User: The target is Mu-like prophage protein gp16 from Treponema, possibly a single domain: MDKRSNRSRLISLIHAQKNSAGLDEETYRLIVSGATGKHSCSECSMKELKEIFSDLNSVLSKQGKECYSFYPRWENPSMCDAVTARAKKLLGKDWKKRLDLFAKSRFKKDSYTKCDNNELKSVMAFLSKIDRKERVAK

The starting antibody Fv is: VH: QVQLVQSGAEVKKPGSSVKVSCKASGGTLNYDAVSWVRQAPGQGLEWMGGIIVIPDRTNYAQKFQGRVTITADESTSTAYMELSSLRSEDTAVYYCARGNVSLGGAMDIWGQGTMVTVSS VL: DIQMTQSPSTLSASVGDRVTITCRASRDVSKYLAWYQQKPGKAPKLLIYLASNLQSGVPSRFSGSGSGTEFTLTISSLQPDDFATYYCQQYLSSLPYTFGGGTKVEIK

Predicted complex (target, then binder):
């Protein structure tokens, strides 16, 4: 399982594109600068990194080489981590099974870990209802 | 040996536009940049913007953003710079220059310059 | 913008003199600094690239040094052909590339 962030994964793909295209450091630097005005990926936003990625695919295409694809993963670990931590406290040992059933029932997803931010807000609201219900039940 | 040949001098009225061409002959510009640099009479050099031919990308100095358009035609090895909404202070010699990638992007070949005079 | 401060703005020197021109960048530009020579009515000519590398066809009396924010162009023995204006330029960042104000070398 690749544990890297989307940003780190995209930078790795950019370096793979550079190597596949056979670009030396100066040519690579000029392409980065042309796309973003910056001299390295470390200074670039995700939007700027996507511009570099697109430009390097254009270089590969002109060389007749295979282009790269970038498939971002859901990347709100603080929201997902918060849902996980709260569910463990509220739902006990079967916490994941119960979250996954909610996600499947409400969003037709096999796991809560595949939910987007809006869906995770709904999962958090579900946990809040359970918390209040258990308090009222004494 | 690569040479950059620019279009001829122009006299323009305030508010109009000018488009200067820069044709490369004797080679290709693969991964090199074409920069546009101007020089007002008695003044220093000012970078306006540039284009990388591969992967066809442009950058502009913020001072000219919105007034300058830089393009290239790969089939004719010609770059163009168009400056709109001309003012008298745009009177200058306009140069194109190759940013040679093998030299880290330094401008090793310059066109002869195009005088643009903006007067009423 | 990276400001390039060039000094002196004008200097007078005799044939045979050692001439030193300085260029200061407002931010670290690493080695991405070039020196150009320009004679009246002519396009600039590249002398030095990447701070210290002599361009092909440029006489060996020209040399460049420096890195980061401080750079120098040296002419070891000034010749009559060296009467010109000299410009430094950073080309690390294209937002925008920037030139120094120039140094006019007058041969006395």
């Amino acid at each position: 399982m690749d544990k890297r962030s989307n940003r780190s994964r995209l930078i790795s793909l950019i370096h793979a594109q550079k190597n596949s295209a056979g670009l030396d450091e100066e040519t690579y630097r000029l392409i980065v600068s042309g796309a973003t005005g910056k001299h390295s990926c470390s200074e670039c936003s995700m939007k700027e990194l996507k511009e570099i990625f697109s430009d390097l695919n254009s270089v590969l295409s002109k060389q007749g080489k295979e282009c790269y694809s970038f498939y971002p993963r859901w990347e709100n670990p603080s929201m997902c981590d918060a849902v996980t931590a709260r569910a463990k406290k509220l739902l006990g040992k079967d916490w994941k099974k119960r979250l996954d059933l909610f996600a499947k029932s409400r969003f037709k997803k096999d796991s809560y870990t595949k939910c987007d931010n809006n869906e995770l807000k709904s999962v958090m609201a579900f946990l809040s209802k359970i918390d209040r219900k258990e308090r009222v039940a004494k | 040996q690569v040479q950059l040949v620019q279009s001829g001098a122009e006299v323009k009225k305030p508010g109009s536009s000018v488009k200067v061409s820069c044709k490369a002959s004797g080679g290709t510009l693969n991964y090199d940049a074409v920069s546009w640099v101007r020089q007002a009479p008695g003044q220093g050099l000012e970078w306006m913007g540039g284009i990388i031919v591969i992967p066809d990308r442009t950058n502009y100095a913020q001072k000219f953003q919105g007034r300058v358009t830089i393009t290239a035609d790969e089939s004719t090895s010609t770059a163009y710079m168009e400056l709109s909404s001309l003012r008298s202070e745009d009177t200058a010699v306009y140069y194109c220059a190759r940013g040679n990638v093998s030299l880290g992007g330094a401008m090793d070949i310059w066109g002869q310059g195009t005088m643009v005079t903006v007067s009423s | 913008d990276i400001q390039m401060t060039q000094s002196p703005s004008t200097l007078s020197a005799s044939v045979g003199d050692r001439v030193t021109i300085t260029c200061r960048a407002s931010r670290d530009v690493s080695k991405y600094l070039a020196w150009y020579q320009q004679k009246p009515g002519k396009a600039p000519k590249l002398l030095i690239y990447l701070a210290s590398n002599l361009q092909s066809g440029v006489p060996s009396r020209f040399s460049g040094s420096g890195s980061g924010t401080e750079f120098t162009l040296t002419i070891s023995s000034l010749q009559p052909d060296d009467f010109a204006t000299y410009y430094c330029q950073q080309y690390l960042s294209s937002l925008p590339y920037t030139f120094g104000g120039g140094t006019k070398v007058e041969i006395k």

Where is the site?

Advisor: It spans helical target residues, including E26, T27, L30, I31, S33, G34, E51, D55, V59 and K62, and loop residues L23, G37 and H39. Antibody residues are marked heavy or light, numbered sequentially along each chain. All structures and binding effects here are computed, not measured.

User: The first trial combines heavy Y31H with light S93L, S94L and L95N. Heavy Y31 rests against target L23, T27 and V59 and hydrogen-bonds to Q63. The light serines hydrogen-bond to target G37 and S33, and light L95 contacts G37. What should this do to binding?

Advisor: Probably weaken it. No reliable pose emerges. Losing the serine hydroxyls or the larger ring may matter, but no substitution can be singled out.

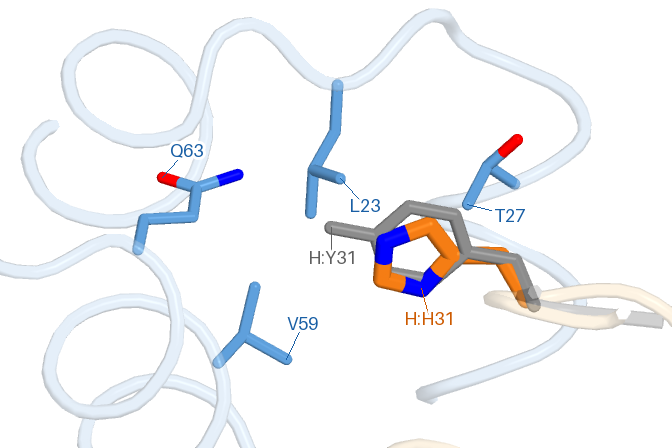
Heavy Y31H with target L23, T27, V59 and Q63; in close-ups, old side chains are gray, new ones orange and target residues blue. Throughout, dashed lines are the polar contacts of just the one model drawn; the text follows the consensus of the predictions, so the two can differ.

User: Light Y91 grazes target R29. Should we expect light Y91D to improve the binder?

Advisor: No, expect a decline. Aspartate could in principle pair with arginine, but the modelled pose is uncertain. The ring may instead be supporting its own loop.

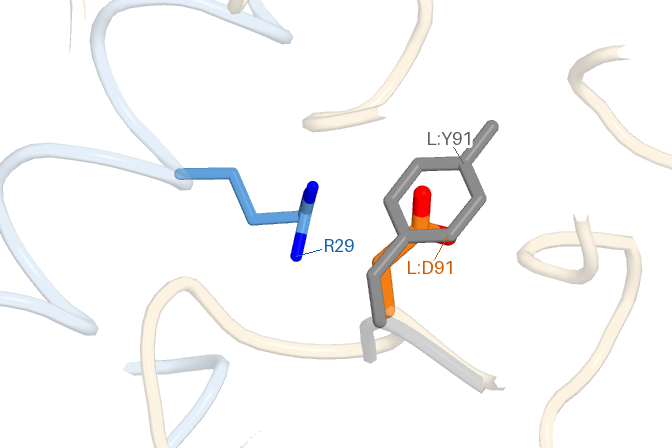
Light Y91D, overlaid on the parent pose, with target R29.

User: Light Y32 lies against target E26 and R29, hydrogen-bonding to E26. Light L92 contacts target H39, and its backbone bonds to R29. How would you categorise light Y32L with L92H?

Advisor: Affinity-reducing, by prediction, with no dependable pose. Leucine cannot replace tyrosine's hydrogen bond, though either substitution could be responsible.

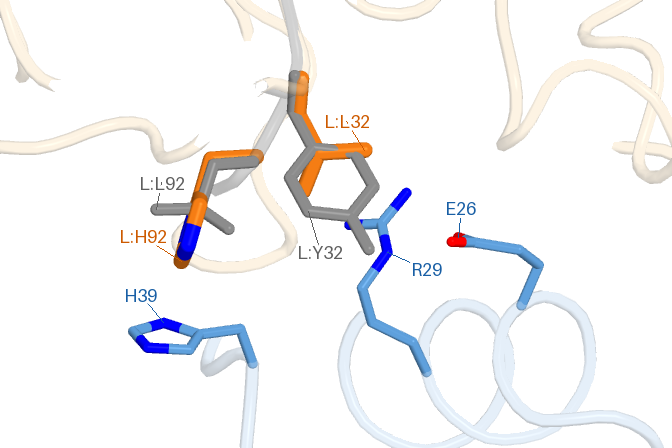
Light Y32L and L92H, overlaid on the parent pose, with target E26, R29 and H39.

User: Would heavy Y31K alone, replacing the ring beside target L23, T27 and V59, destabilise the complex?

Advisor: Yes, it is likely destabilised, so the start remains the parent sequence. The placement is uncertain; in this setting, flexible, charged lysine probably covers that largely nonpolar patch poorly.

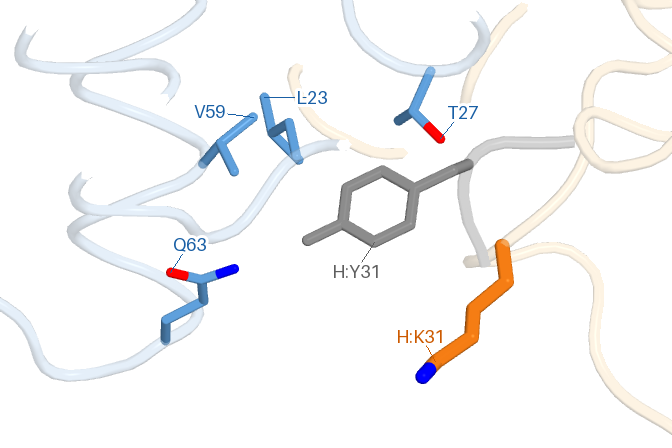
Heavy Y31K, overlaid on the parent pose, with target L23, T27, V59 and Q63.

User: Heavy V53, in CDR-H2, has no consistent target contact. Will the target be bound less tightly after heavy V53F?

Advisor: No, more tightly, the prediction says, and it is kept. The phenylalanine only brushes target K62, but heavy Y31, R57 and V101 gain contact with target I31, D55 and E26 respectively. The ring may act indirectly, settling the loops.

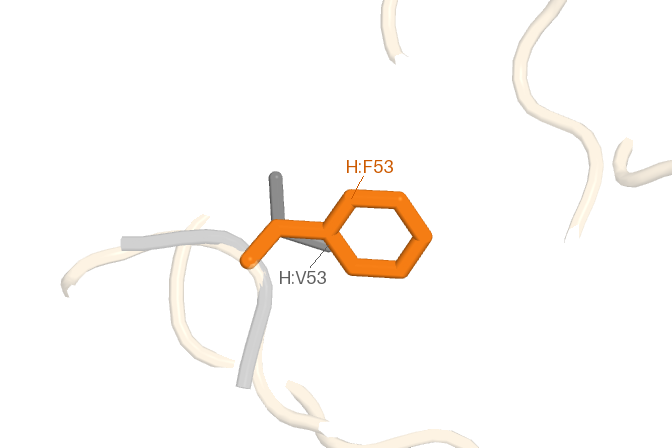
Heavy V53F, with no target residue close enough to draw.

User: Heavy N59 hydrogen-bonds to target G34's backbone, and light Y91's backbone now bonds to target R29. How does heavy N59K with light Y91E compare with the parent sequence?

Advisor: It is predicted to bind far worse, without a trustworthy pose. Both variants with an acid at light 91 decline, though losing the asparagine's hydrogen bond may contribute here.

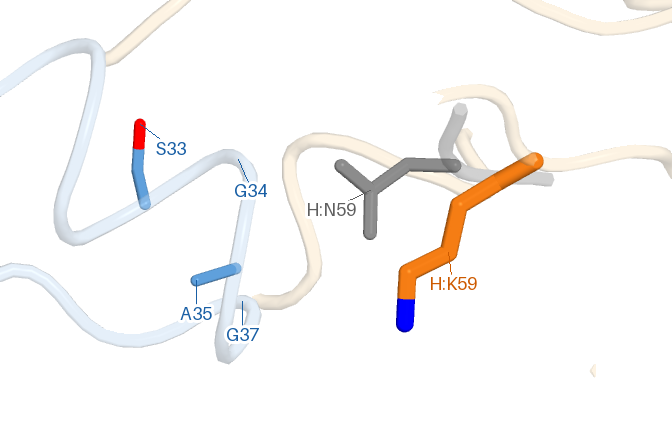
Heavy N59K with target S33, G34, A35 and G37.

User: Light S94 hydrogen-bonds to target S33. What would you expect from light S94F?

Advisor: Probably stronger binding, and it joins the parent sequence. The ring lies across target L30, S33 and G34 while its backbone bonds to S33, and light Y32 gains a hydrogen bond to R29. Glycine leaves the helix surface open, which plausibly suits a flat ring.

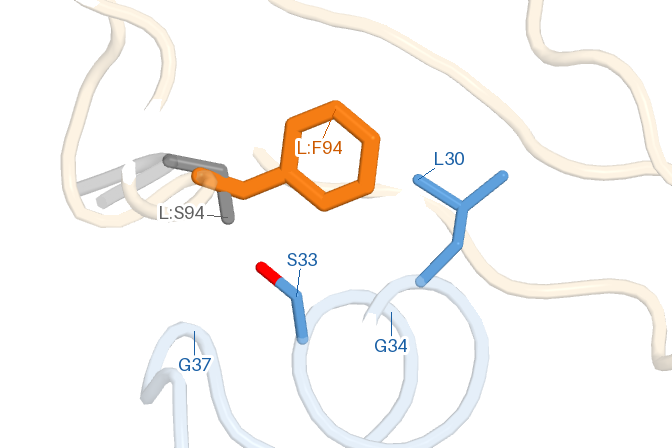
Light S94F with target L30, S33, G34 and G37.

User: Heavy V101, in CDR-H3, sits against target E26, T27 and L30. Should heavy V101P improve things?

Advisor: No, a decline is expected. Proline keeps target T27 and L30 but loses E26, perhaps because its constrained backbone fits this pose less well.

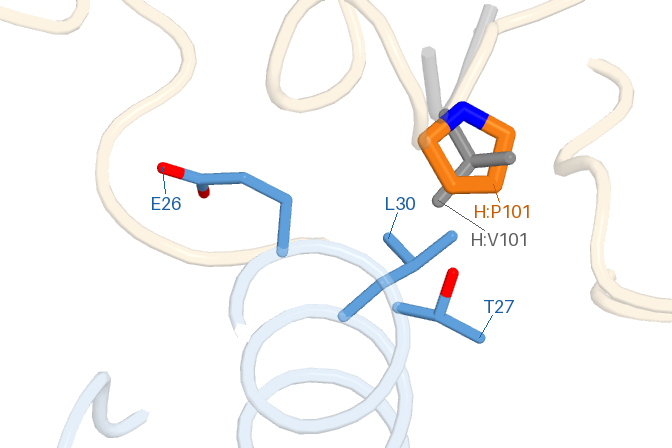
Heavy V101P with target E26, T27 and L30.

User: Heavy Y31 still contacts target L23, T27, V59 and Q63, and heavy I54 touches target K62. Which category fits heavy Y31L with I54Y?

Advisor: Strongly affinity-reducing, as modelled. The leucine makes no lasting contact, and the new tyrosine only skims target I31 and V59. Heavy P55 loses target I31, and heavy E74 loses its salt bridge to K62. Added bulk may displace CDR-H2, but the two effects cannot be separated.

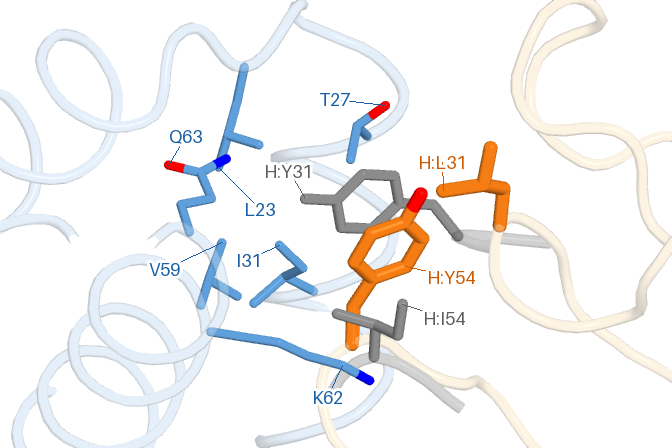
Heavy Y31L and I54Y with target L23, T27, I31, V59, K62 and Q63.

User: Light S93 hydrogen-bonds to target G37's backbone and contacts K38 and H39. Would light S93Y destabilise the complex?

Advisor: Yes, that is likely. Tyrosine retains only target H39, and light F94 loses its backbone bond to S33. The ring seems too large to fit this loop as serine does.

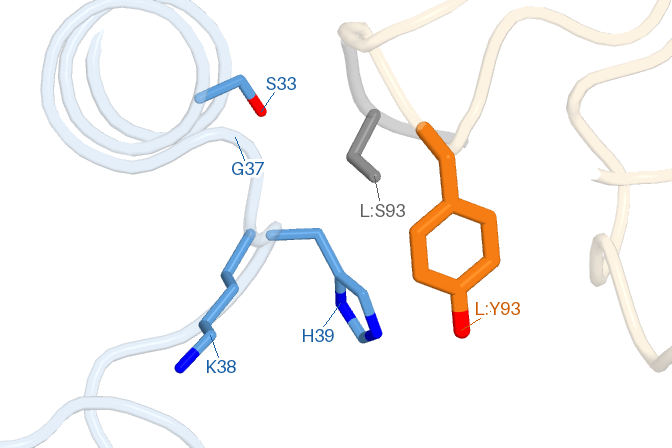
Light S93Y with target S33, G37, K38 and H39.

User: Heavy P55 nestles against target I31, D55 and V59. Will heavy P55V loosen binding?

Advisor: Yes, looser binding is predicted. Valine keeps only target D55, and light F94 loses L30, although heavy I54 gains a backbone bond to K62. Proline may help hold this pose against the nonpolar patch.

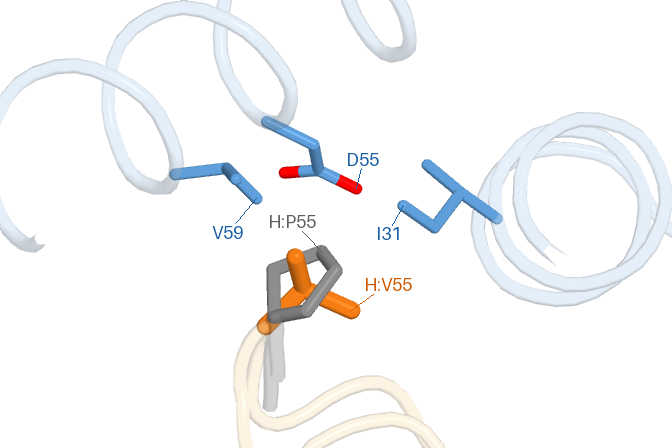
Heavy P55V with target I31, D55 and V59.

User: How does light S93G, replacing the serine beside target G37, K38 and H39, compare with the parent sequence?

Advisor: Its computed binding is worse. Glycine makes only glancing contact with target R29, S33 and H39; light L92 loses its bond to R29, and light F94 stops resting on S33. Both larger and smaller residues lose the G37 bond, suggesting that serine's short hydroxyl anchors the loop.

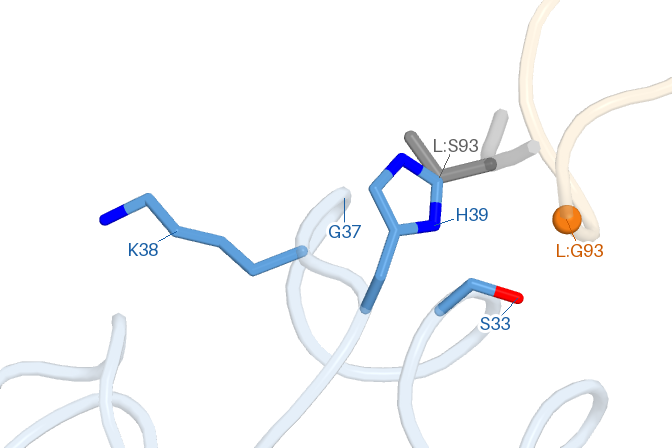
Light S93G with target S33, G37, K38 and H39.

User: This trial combines heavy Y31K, P55V and V101P with light F94A. On the target, heavy Y31 contacts L23, T27, V59 and Q63; heavy P55 contacts I31, D55 and V59; heavy V101 contacts E26, T27 and L30; and light F94 covers L30, S33 and G34. What should happen to binding?

Advisor: It probably strengthens, and all four are carried forward, although each heavy substitution was unfavorable alone.

The pose shifts. Heavy K31 grazes target T27 and L30, heavy V55 meets I31 and D55, heavy P101 meets E26 and L30, and light A94 has no persistent contact. Heavy A33 gains target L30, and heavy I54 gains I31 and V59. Meanwhile, heavy G104 loses its bond to target R29, and light Y32 leaves E26. The substitutions may suit the new pose collectively; light F94A is never tried alone, so it cannot take the credit.

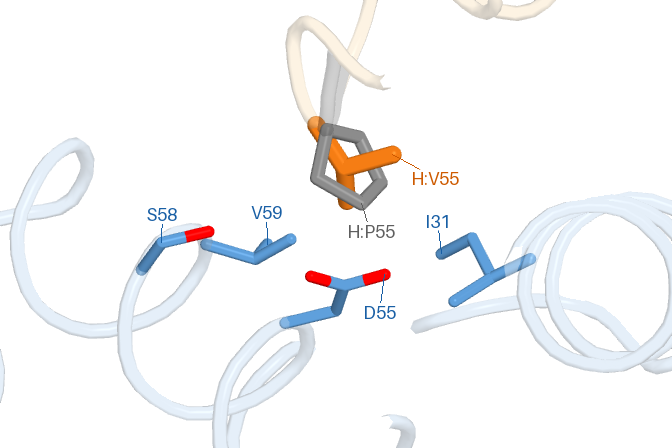
Heavy P55V with target I31, D55, S58 and V59.

User: Heavy D32 lightly touches target L30, and light P96 has no regular target contact. Should heavy D32T with light P96L improve the binder?

Advisor: Yes, improvement is expected, and both are kept. Their own contacts hardly change and do not explain it. Heavy K31 settles against target T27, and light S93 contacts G37 and bonds to its backbone, while heavy A33 loses L30. One or both substitutions may adjust the loops.

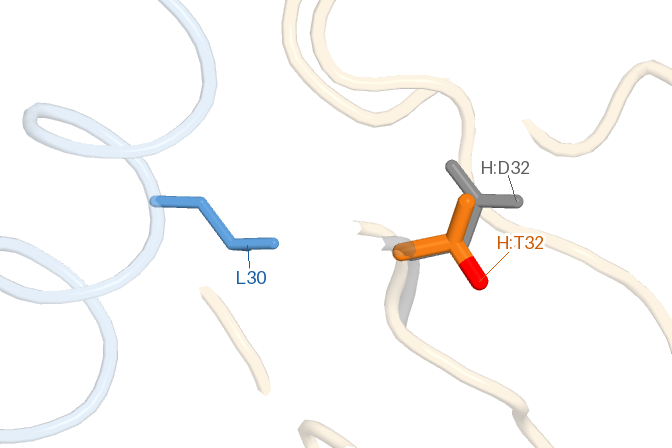
Heavy D32T with target L30.

User: Which design is best overall?

Advisor: This last one, predicted to bind far better than the start, with a confidently modelled interface: VH: QVQLVQSGAEVKKPGSSVKVSCKASGGTLNKTAVSWVRQAPGQGLEWMGGIIFIVDRTNYAQKFQGRVTITADESTSTAYMELSSLRSEDTAVYYCARGNPSLGGAMDIWGQGTMVTVSS VL: DIQMTQSPSTLSASVGDRVTITCRASRDVSKYLAWYQQKPGKAPKLLIYLASNLQSGVPSRFSGSGSGTEFTLTISSLQPDDFATYYCQQYLSALLYTFGGGTKVEIK

It carries heavy Y31K, D32T, V53F, P55V and V101P, and light S94A and P96L.

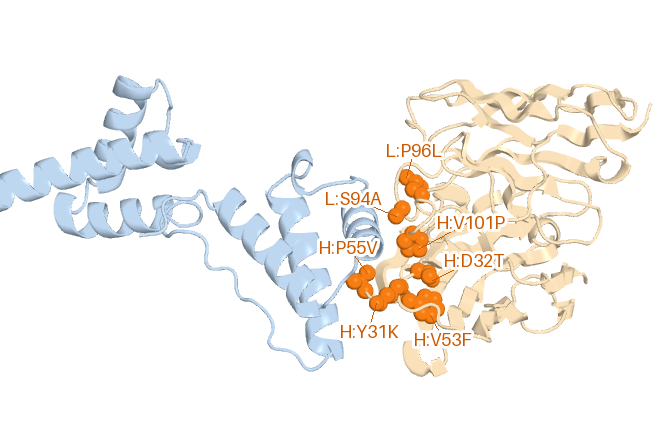
The final complex, target pale blue and binder pale orange, with side chains differing from the start as orange spheres.

User: What does this target want from a binder?

Advisor: The predictions favor aliphatic side chains at heavy 52, 54 and 55 over target L30, I31 and V59. Complementary charges flank them: heavy R57 pairs with target E51 and D55, and heavy E74 with K62, though neither is varied here. Heavy K31 and P101 meet target T27 and E26.

On the light chain, they favor serine at 93 for target G37's backbone. Light Y32 and the backbone of light L92 hydrogen-bond to target H39, and light A94's backbone bonds to S33.

They disfavor acids at light 91 and tyrosine or glycine at light 93, with heavy I54Y and N59K suspect only from combinations. The preferred side chains at heavy 31, 55 and 101 and light 94 appear to depend on the pose, so these are best judged together.